# Fitting a nanobody to the strands of a DUF3224 protein

A binding site made mostly of β-strands poses a problem of mixed chemistry. On this target, a DUF3224 domain-containing protein from Xanthomonadales, methionines, leucines and isoleucines lie among lysines, arginines and histidines. A binder has to cover the greasy side chains without leaving polar groups buried and unpartnered. Every structure and outcome below is computed, and none rests on a binding measurement.

Target sequence: MFMSTHAKGQFDVKLTPQAAEDGVGHPSIGRLGLFKQFHGDIEGVAHGQMLGVRTAVEGSAGYVAIDHVEASVHGRRGTFVLQHSGTMRQGQMSLVVTVVPDSGTDELTGLRGRLDIQIVDGKHYYDFAYELPSA

Starting nanobody: EVQLVESGGGLVQPGGSLRLSCAASGFTLSKYTMSWVRQAPGKGLEWVSYIYSGSGDTNYADSVKGRFTISRDNSKNTLYLQMNSLRAEDTASYYCARDGYDGLGADVWGQGTLVTVSS

Folding the sequences together gives this model.
Amino acid sequence: MFMSTHAKGQFDVKLTPQAAEDGVGHPSIGRLGLFKQFHGDIEGVAHGQMLGVRTAVEGSAGYVAIDHVEASVHGRRGTFVLQHSGTMRQGQMSLVVTVVPDSGTDELTGLRGRLDIQIVDGKHYYDFAYELPSA
Amino acid sequence: EVQLVESGGGLVQPGGSLRLSCAASGFTLSKYTMSWVRQAPGKGLEWVSYIYSGSGDTNYADSVKGRFTISRDNSKNTLYLQMNSLRAEDTASYYCARDGYDGLGADVWGQGTLVTVSS
């Protein structure tokens, strides 16, 4: 029987703009390196990348990201991968962040979950609803 | 209403300088990570530089490092991009942007200001 547990806290993010490489991808695709520092119920760091596209319609864009997380979650240590899918339609945001299946290691083996993000006054708050197999 | 308005673009010769401004309204600029983003003709979106919320730490794309400086004036709620040693490949529409919903992209954009570097 799986029951969702919630890990909450804040993260800091550092962004590293990256130029497009000749012959790789498409010139319309923007690139950003990501570094996150998690605080609270998740303690650790994430390294990732974002790809994004802005359209000709103001306020409309799409982006995806992959974060490799090395952290403890409620004291259980391991690594896992988060997949981000975000869209903006004329200023309206929609965001889904989920654990990549079977990406958990060590004490996080079998981790499944979804991470909700809220931004309040520029601070990033997370609520990570997750499940681990019965140990 | 949240708005970002860019200004300061124009025509400049290679090696020249320009200072772009981005006036923010409807939010406190220093509470958000802010970025400058550009789109050259026929090319995709490129993040150029950013300044972190609170601390004011900065980072830059390799293509502009050492030539461009991002800064902010909290009393005027305004973001700046000082562009020196301009090159033809810096020709683009420049946009200021506010940190996105998940921290990965922009949720508020300005209308942009055109910079043309031409001899």

Residues are numbered sequentially along each chain, not by an antibody scheme. Each candidate is built from and compared with the reference, the best design so far.

## Ser53Leu, Leu104Ser and Gly105Met

If these swaps are made together, the binder is predicted to bind better. In CDR2, Ser53 has no steady partner, whereas Leu53 rests against the target's Gly122. In CDR3, Leu104 lies against the target's Leu34, Met50, Tyr63, Ala65 and His84, and the smaller Ser104 keeps only Met50. Next door, Gly105 merely grazes the target, but Met105 reaches its Ala61, Gly62, Tyr63, Met88 and Met93. The binder's Tyr32 loses touch with the target's Asp121.

A flexible, nonpolar methionine plausibly suits that greasy patch, though no single swap can take the credit. All three carry forward.

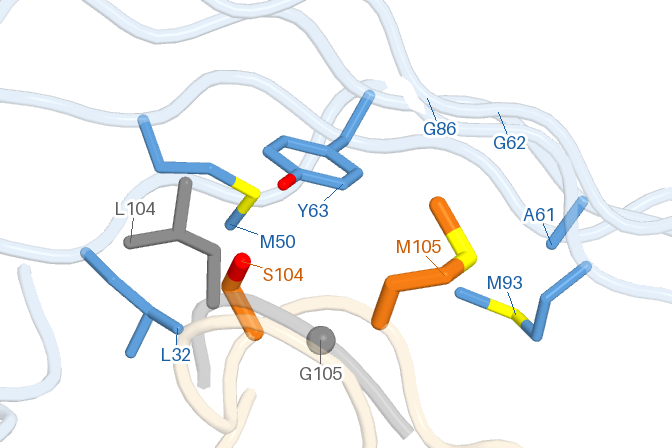
Leu104Ser and Gly105Met near the target's Met50, Tyr63 and Met93, with old side chains gray, new ones orange and target residues blue. These views use one predicted model apiece and draw its polar contacts as dashes; the text follows the consensus of the predictions, so the two can differ.

## Gly103Asp

Introduced into CDR3, Gly103Asp gives a predicted affinity that is severely compromised. Gly103 only brushes the target's Leu15 and His124, and the candidate cannot be placed on the target with confidence. Glycine may be needed because space is tight, or because it permits backbone angles that other residues resist. The reference stands.

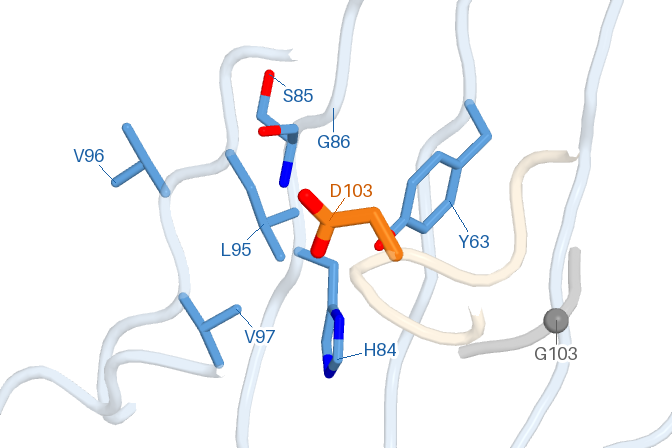
Gly103Asp laid onto the reference pose, with the target's Tyr63, His84 and Leu95.

## Tyr32Thr, Tyr101Asn and Asp107Glu

Here is the call for this trio: predicted binding is sharply down. In the reference, Tyr32 of CDR1 touches the target's Gly122, while in CDR3 Tyr101 covers its Met93 and Leu95 and Asp107 skims its Met88, Gly91 and Met93. No reliable complex emerges for the candidate. Trading aromatic rings for small polar groups probably sacrifices packing, but the blame cannot be apportioned, and none of the swaps is kept.

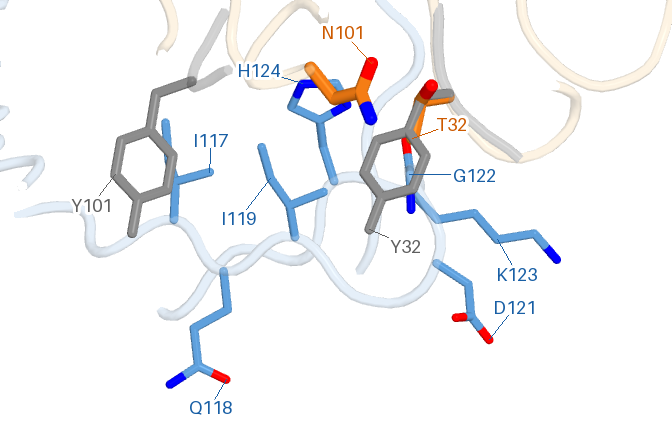
Tyr101Asn and Tyr32Thr laid onto the reference pose, with the target's Ile117, Ile119 and Gly122.

## Ala106Ile

The Ala106Ile candidate's predicted affinity sinks far below that of the reference. Ala106, in CDR3, makes only glancing contact with the target's Met88, and the candidate's placement is uncertain. The contacts do not explain so large a loss, although a β-branched side chain might distort the loop. Alanine stays.

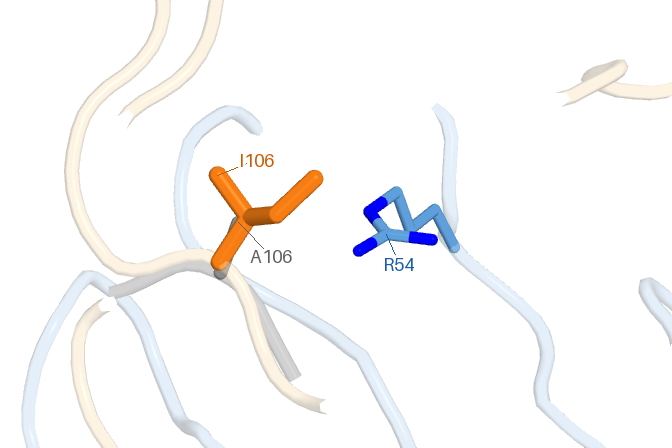
Ala106Ile, shown with the target's Arg54.

## Tyr52Gly, Tyr101Asp and Ser104Thr

Together these swaps render the binder much less potent in the prediction. In the reference, Tyr52 of CDR2 leans on the target's Lys14 and hydrogen-bonds to the backbone of its Leu15. The binder's Tyr101 covers the target's Met93 and Leu95, and its Ser104 meets Met50. The candidate has no dependable pose. Removing both rings and putting a charge beside nonpolar residues could each be costly, so the set is dropped without a clear culprit.

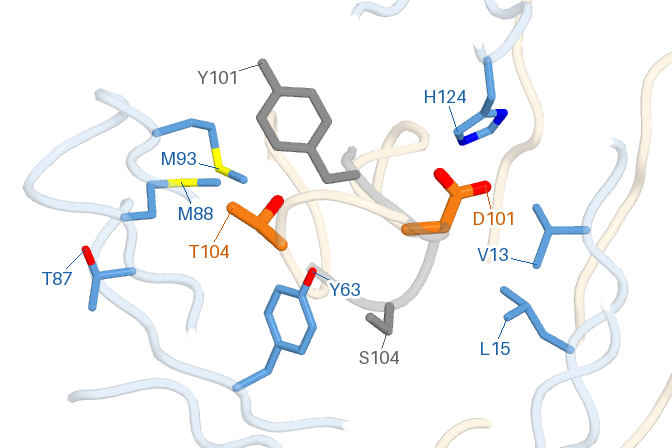
Tyr101Asp and Ser104Thr laid onto the reference pose, with the target's Tyr63, Met88 and Met93.

## Asp107Glu

Due to Asp107Glu alone, the modelled interaction is undermined. Asp107 sits at the fringe of the target's Met88, Gly91 and Met93, and with glutamate the pose becomes uncertain. A longer side chain presumably still offers the methionines a charge they cannot pair with. The loss is smaller than when Tyr32Thr and Tyr101Asn accompany it, suggesting that at least one of those does harm too. The reference is unchanged.

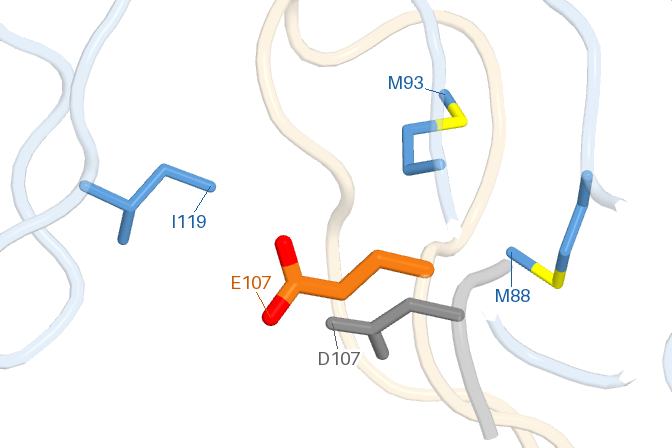
Asp107Glu beside the target's Met88, Met93 and Ile119.

## Tyr50Ile

If Tyr50Ile is made in CDR2, the binder is expected to bind better. Tyr50 contacts the target's Leu15, Pro17 and Leu32, and isoleucine keeps Leu15 and Pro17. Elsewhere, the binder's Tyr32 regains the target's Asp121, and its Tyr101 hydrogen-bonds to the backbone of the target's Ser94. The binder's Trp47 lets go of the target's Gly30, and its Met105 of Gly62 and Met93.

A compact aliphatic group may fit this nonpolar spot well enough to let the whole binder settle differently. This candidate becomes the reference.

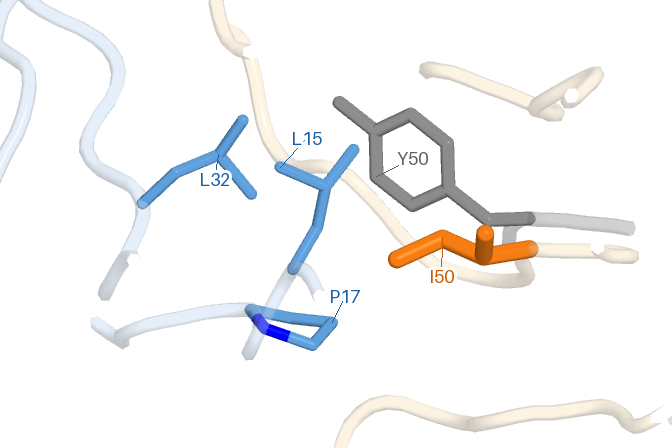
Tyr50Ile with the target's Leu15, Pro17 and Leu32.

## Asp107Thr

Introduced into CDR3, Asp107Thr gives a predicted affinity that is greatly improved. Asp107 by now rests on the target's Met93, and threonine engages both Met88 and Met93. The binder's Asp99 and the backbone of its Gly100 gain hydrogen bonds to the target's His124, and its Tyr32 reaches the target's Ile119. The bond from the binder's Tyr101 to the target's Ser94 disappears.

Threonine sheds the charge and offers a methyl group, which likely suits methionines better than either acid does. The swap carries forward.

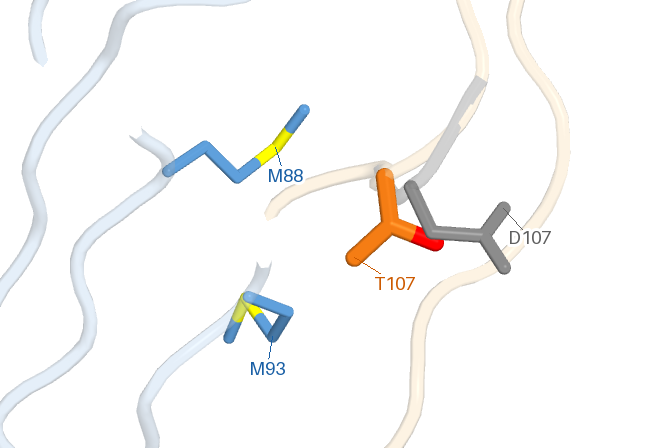
Asp107Thr beside the target's Met88 and Met93.

## Asp99Gly, Ser104Leu and Thr107Asp

The call for these CDR3 swaps is that predicted binding is steeply down. In the reference, Asp99 bonds to the target's His124, Ser104 touches its Leu34 and Met50, and Thr107 meets its Met88 and Met93. The candidate yields no trustworthy arrangement. Reversing the favorable threonine swap probably contributes, but the roles of the other changes remain unresolved. The reference holds.

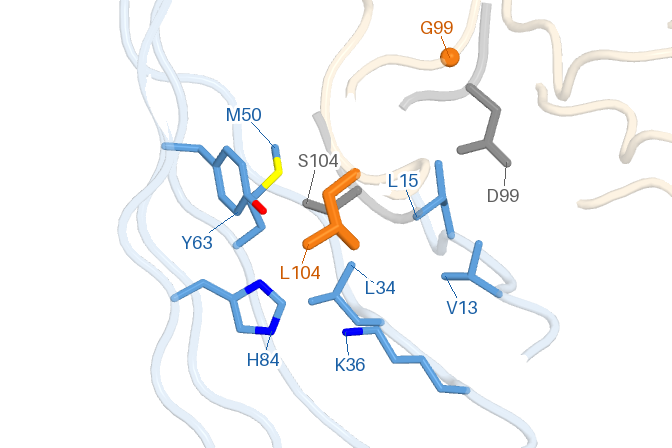
Ser104Leu and Asp99Gly, with the target's Leu34, Met50 and His84.

## Gly103Tyr

The Gly103Tyr candidate's computed affinity falls far below that of the reference. Gly103 lies just within reach of the target's Val13, Leu15 and His124, and with tyrosine no convincing pose is found. Since an acid and a neutral ring both fare badly here, room or backbone shape seems a likelier cause than charge. Glycine stays.

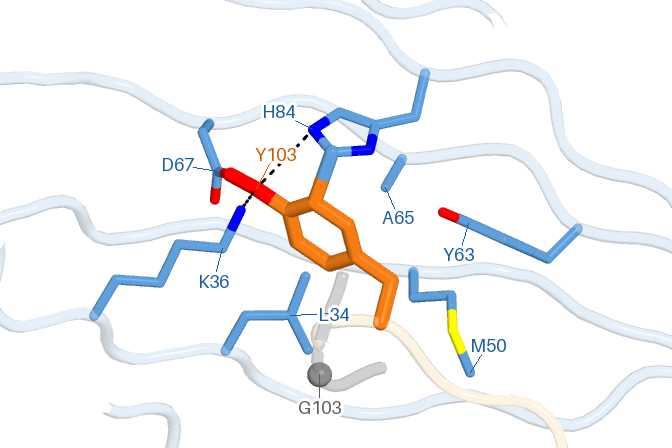
Gly103Tyr among the target's Leu34, Lys36, Tyr63 and His84.

## Tyr32Leu

Tyr32Leu renders the binder far less potent, according to the prediction. The ring of Tyr32 spreads across the target's Ile119, Asp121 and Gly122, whereas the leucine candidate has no well-defined position. Being hydrophobic is apparently not enough, and this strand-and-loop edge may need a broad, flat side chain. Tyrosine is retained.

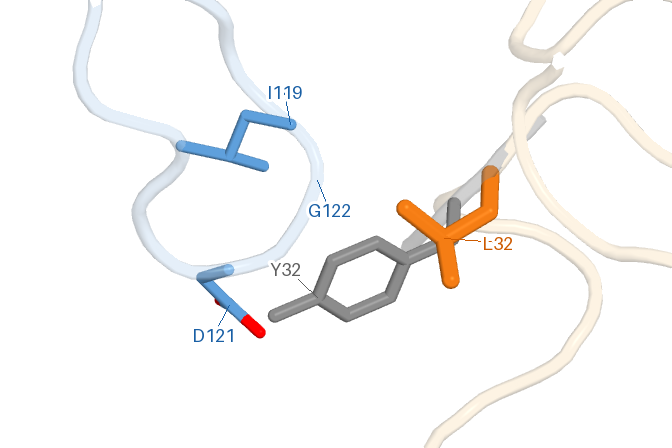
Tyr32Leu with the target's Ile119, Asp121 and Gly122.

## Asp102Thr

Due to Asp102Thr, the predicted interaction is badly undermined. Asp102, in CDR3, hydrogen-bonds to the target's Tyr63 and His84, nestles against them and Leu95, and bonds through its backbone to the target's Lys36. The candidate cannot be positioned reliably, and threonine probably cannot reproduce the carboxylate's bonding geometry. The same substitution that helps at binder position 107 hurts here, where the acid has polar partners. Aspartate stays.

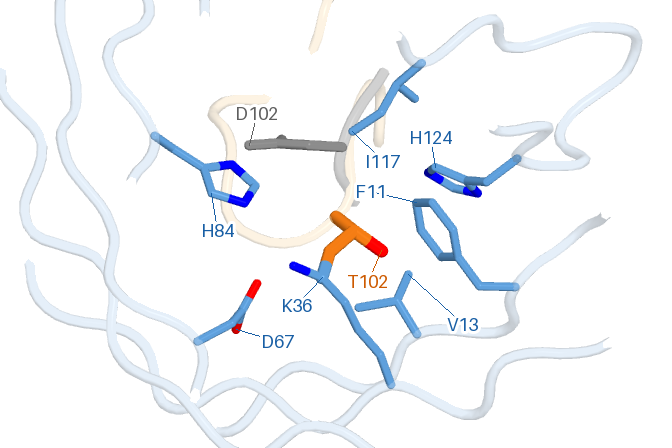
Asp102Thr with the target's Lys36, His84 and His124.

## Tyr32His, Asp99Tyr and Gly103Ile

If these swaps are combined, the binder is predicted to bind far worse. They alter the binder's ring over the target's Ile119, Asp121 and Gly122, its acid bonded to His124, and its glycine near Val13 and Leu15. No credible pose results. Filling position 103 may be enough, given the earlier swaps there, but this candidate cannot show that. None is kept.

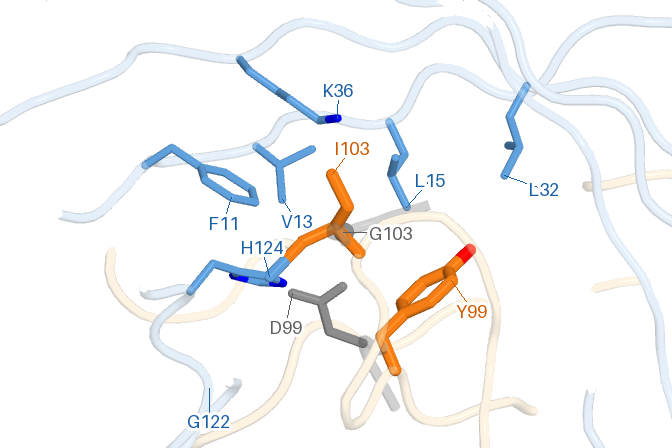
Gly103Ile and Asp99Tyr, with the target's Val13, Leu15 and His124.

## Tyr52Gly

Introduced alone into CDR2, Tyr52Gly gives a predicted affinity that is compromised. Glycine makes no lasting contact, giving up both the packing on the target's Lys14 and the hydrogen bond to its Leu15 backbone. The binder's Leu53 also leaves the target's Gly122. New framework contacts, from Leu45 to the target's Val53 and from Trp47 to its Gly30, apparently do not compensate. The reference stands.

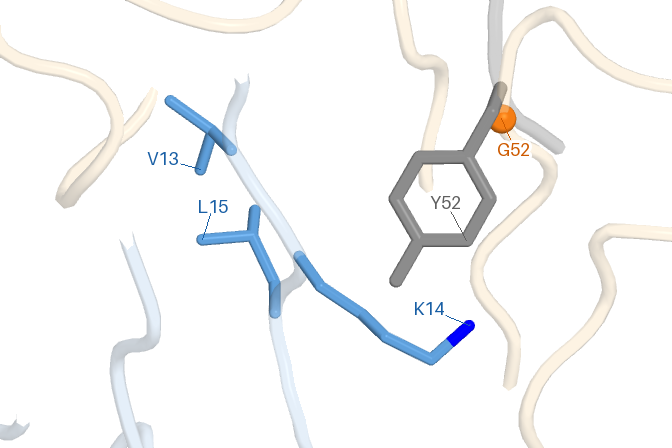
Tyr52Gly beside the target's Val13, Lys14 and Leu15.

## Tyr52Phe

Here is the call for Tyr52Phe: predicted binding is far down. Phenylalanine lies against the target's Lys14 and Leu15, but without a hydroxyl it loses the bond to the Leu15 backbone. Farther off, the binder's Tyr32, Asp102 and Thr107 lose their links to the target's Ile119, Lys36 and Met93, respectively.

Both replacements at position 52 forfeit the hydrogen bond, which suggests that it matters. That alone cannot explain why phenylalanine fares worse than glycine, though the distant losses may contribute. Tyrosine stays.

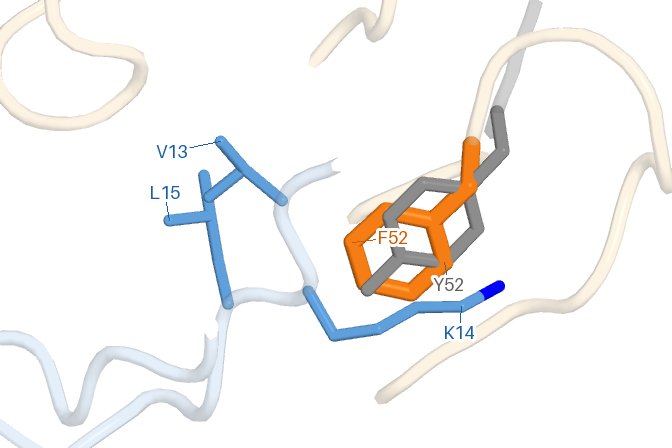
Tyr52Phe beside the target's Val13, Lys14 and Leu15.

## What this target wants from a binder

The best design carries Tyr50Ile, Ser53Leu, Leu104Ser, Gly105Met and Asp107Thr. It has a confidently modelled interface and is predicted to bind far better than the starting nanobody.

Final sequence: EVQLVESGGGLVQPGGSLRLSCAASGFTLSKYTMSWVRQAPGKGLEWVSIIYLGSGDTNYADSVKGRFTISRDNSKNTLYLQMNSLRAEDTASYYCARDGYDGSMATVWGQGTLVTVSS

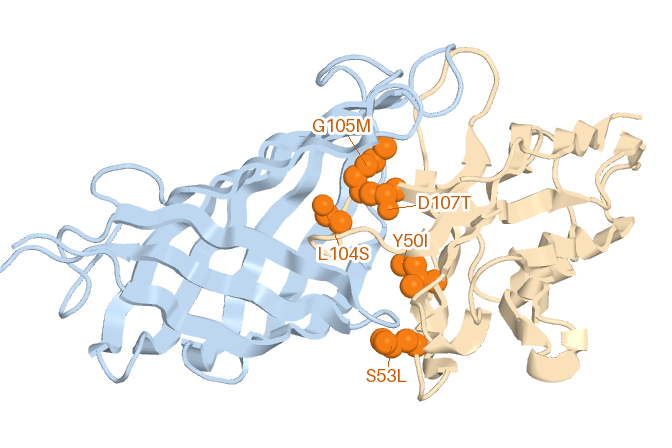
The final complex, with the target pale blue, the binder pale orange and side chains that differ from the start as orange spheres.

The predictions favor compact, uncharged side chains against the greasy patches: binder Ile50 on the target's Leu15 and Pro17, and binder Thr107 on its Met88 and Met93. The binder's Leu53, Ser104 and Met105 are supported only as a set, with Met105 ending up on the target's Met50, Arg54 and Tyr63.

They also favor polar groups with specific partners. Binder Asp102 bonds to the target's Tyr63 and His84, and binder Tyr52 to its Leu15 backbone. Binder Asp99 bonds to the target's His124, though it is never changed alone. Tyrosine is preferred at binder position 32, over the target's Ile119, Asp121 and Gly122. Binder Tyr101, finally resting on the target's Ile117 and Ile119, also looks worth keeping, although it too is varied only in combinations.

The untested contacts include a salt bridge from binder Lys31 to the target's Asp121, and framework packing by Trp47 on the target's Pro17, Leu32 and Met50 and by Leu45, Tyr95 and Trp109 on its Arg54.

Within the binder, the predictions argue against an acid at position 107, the loss of the hydroxyl at 52 or the carboxylate at 102, and added bulk at Gly103 or Ala106, where sparse contact does not seem to mean spare room.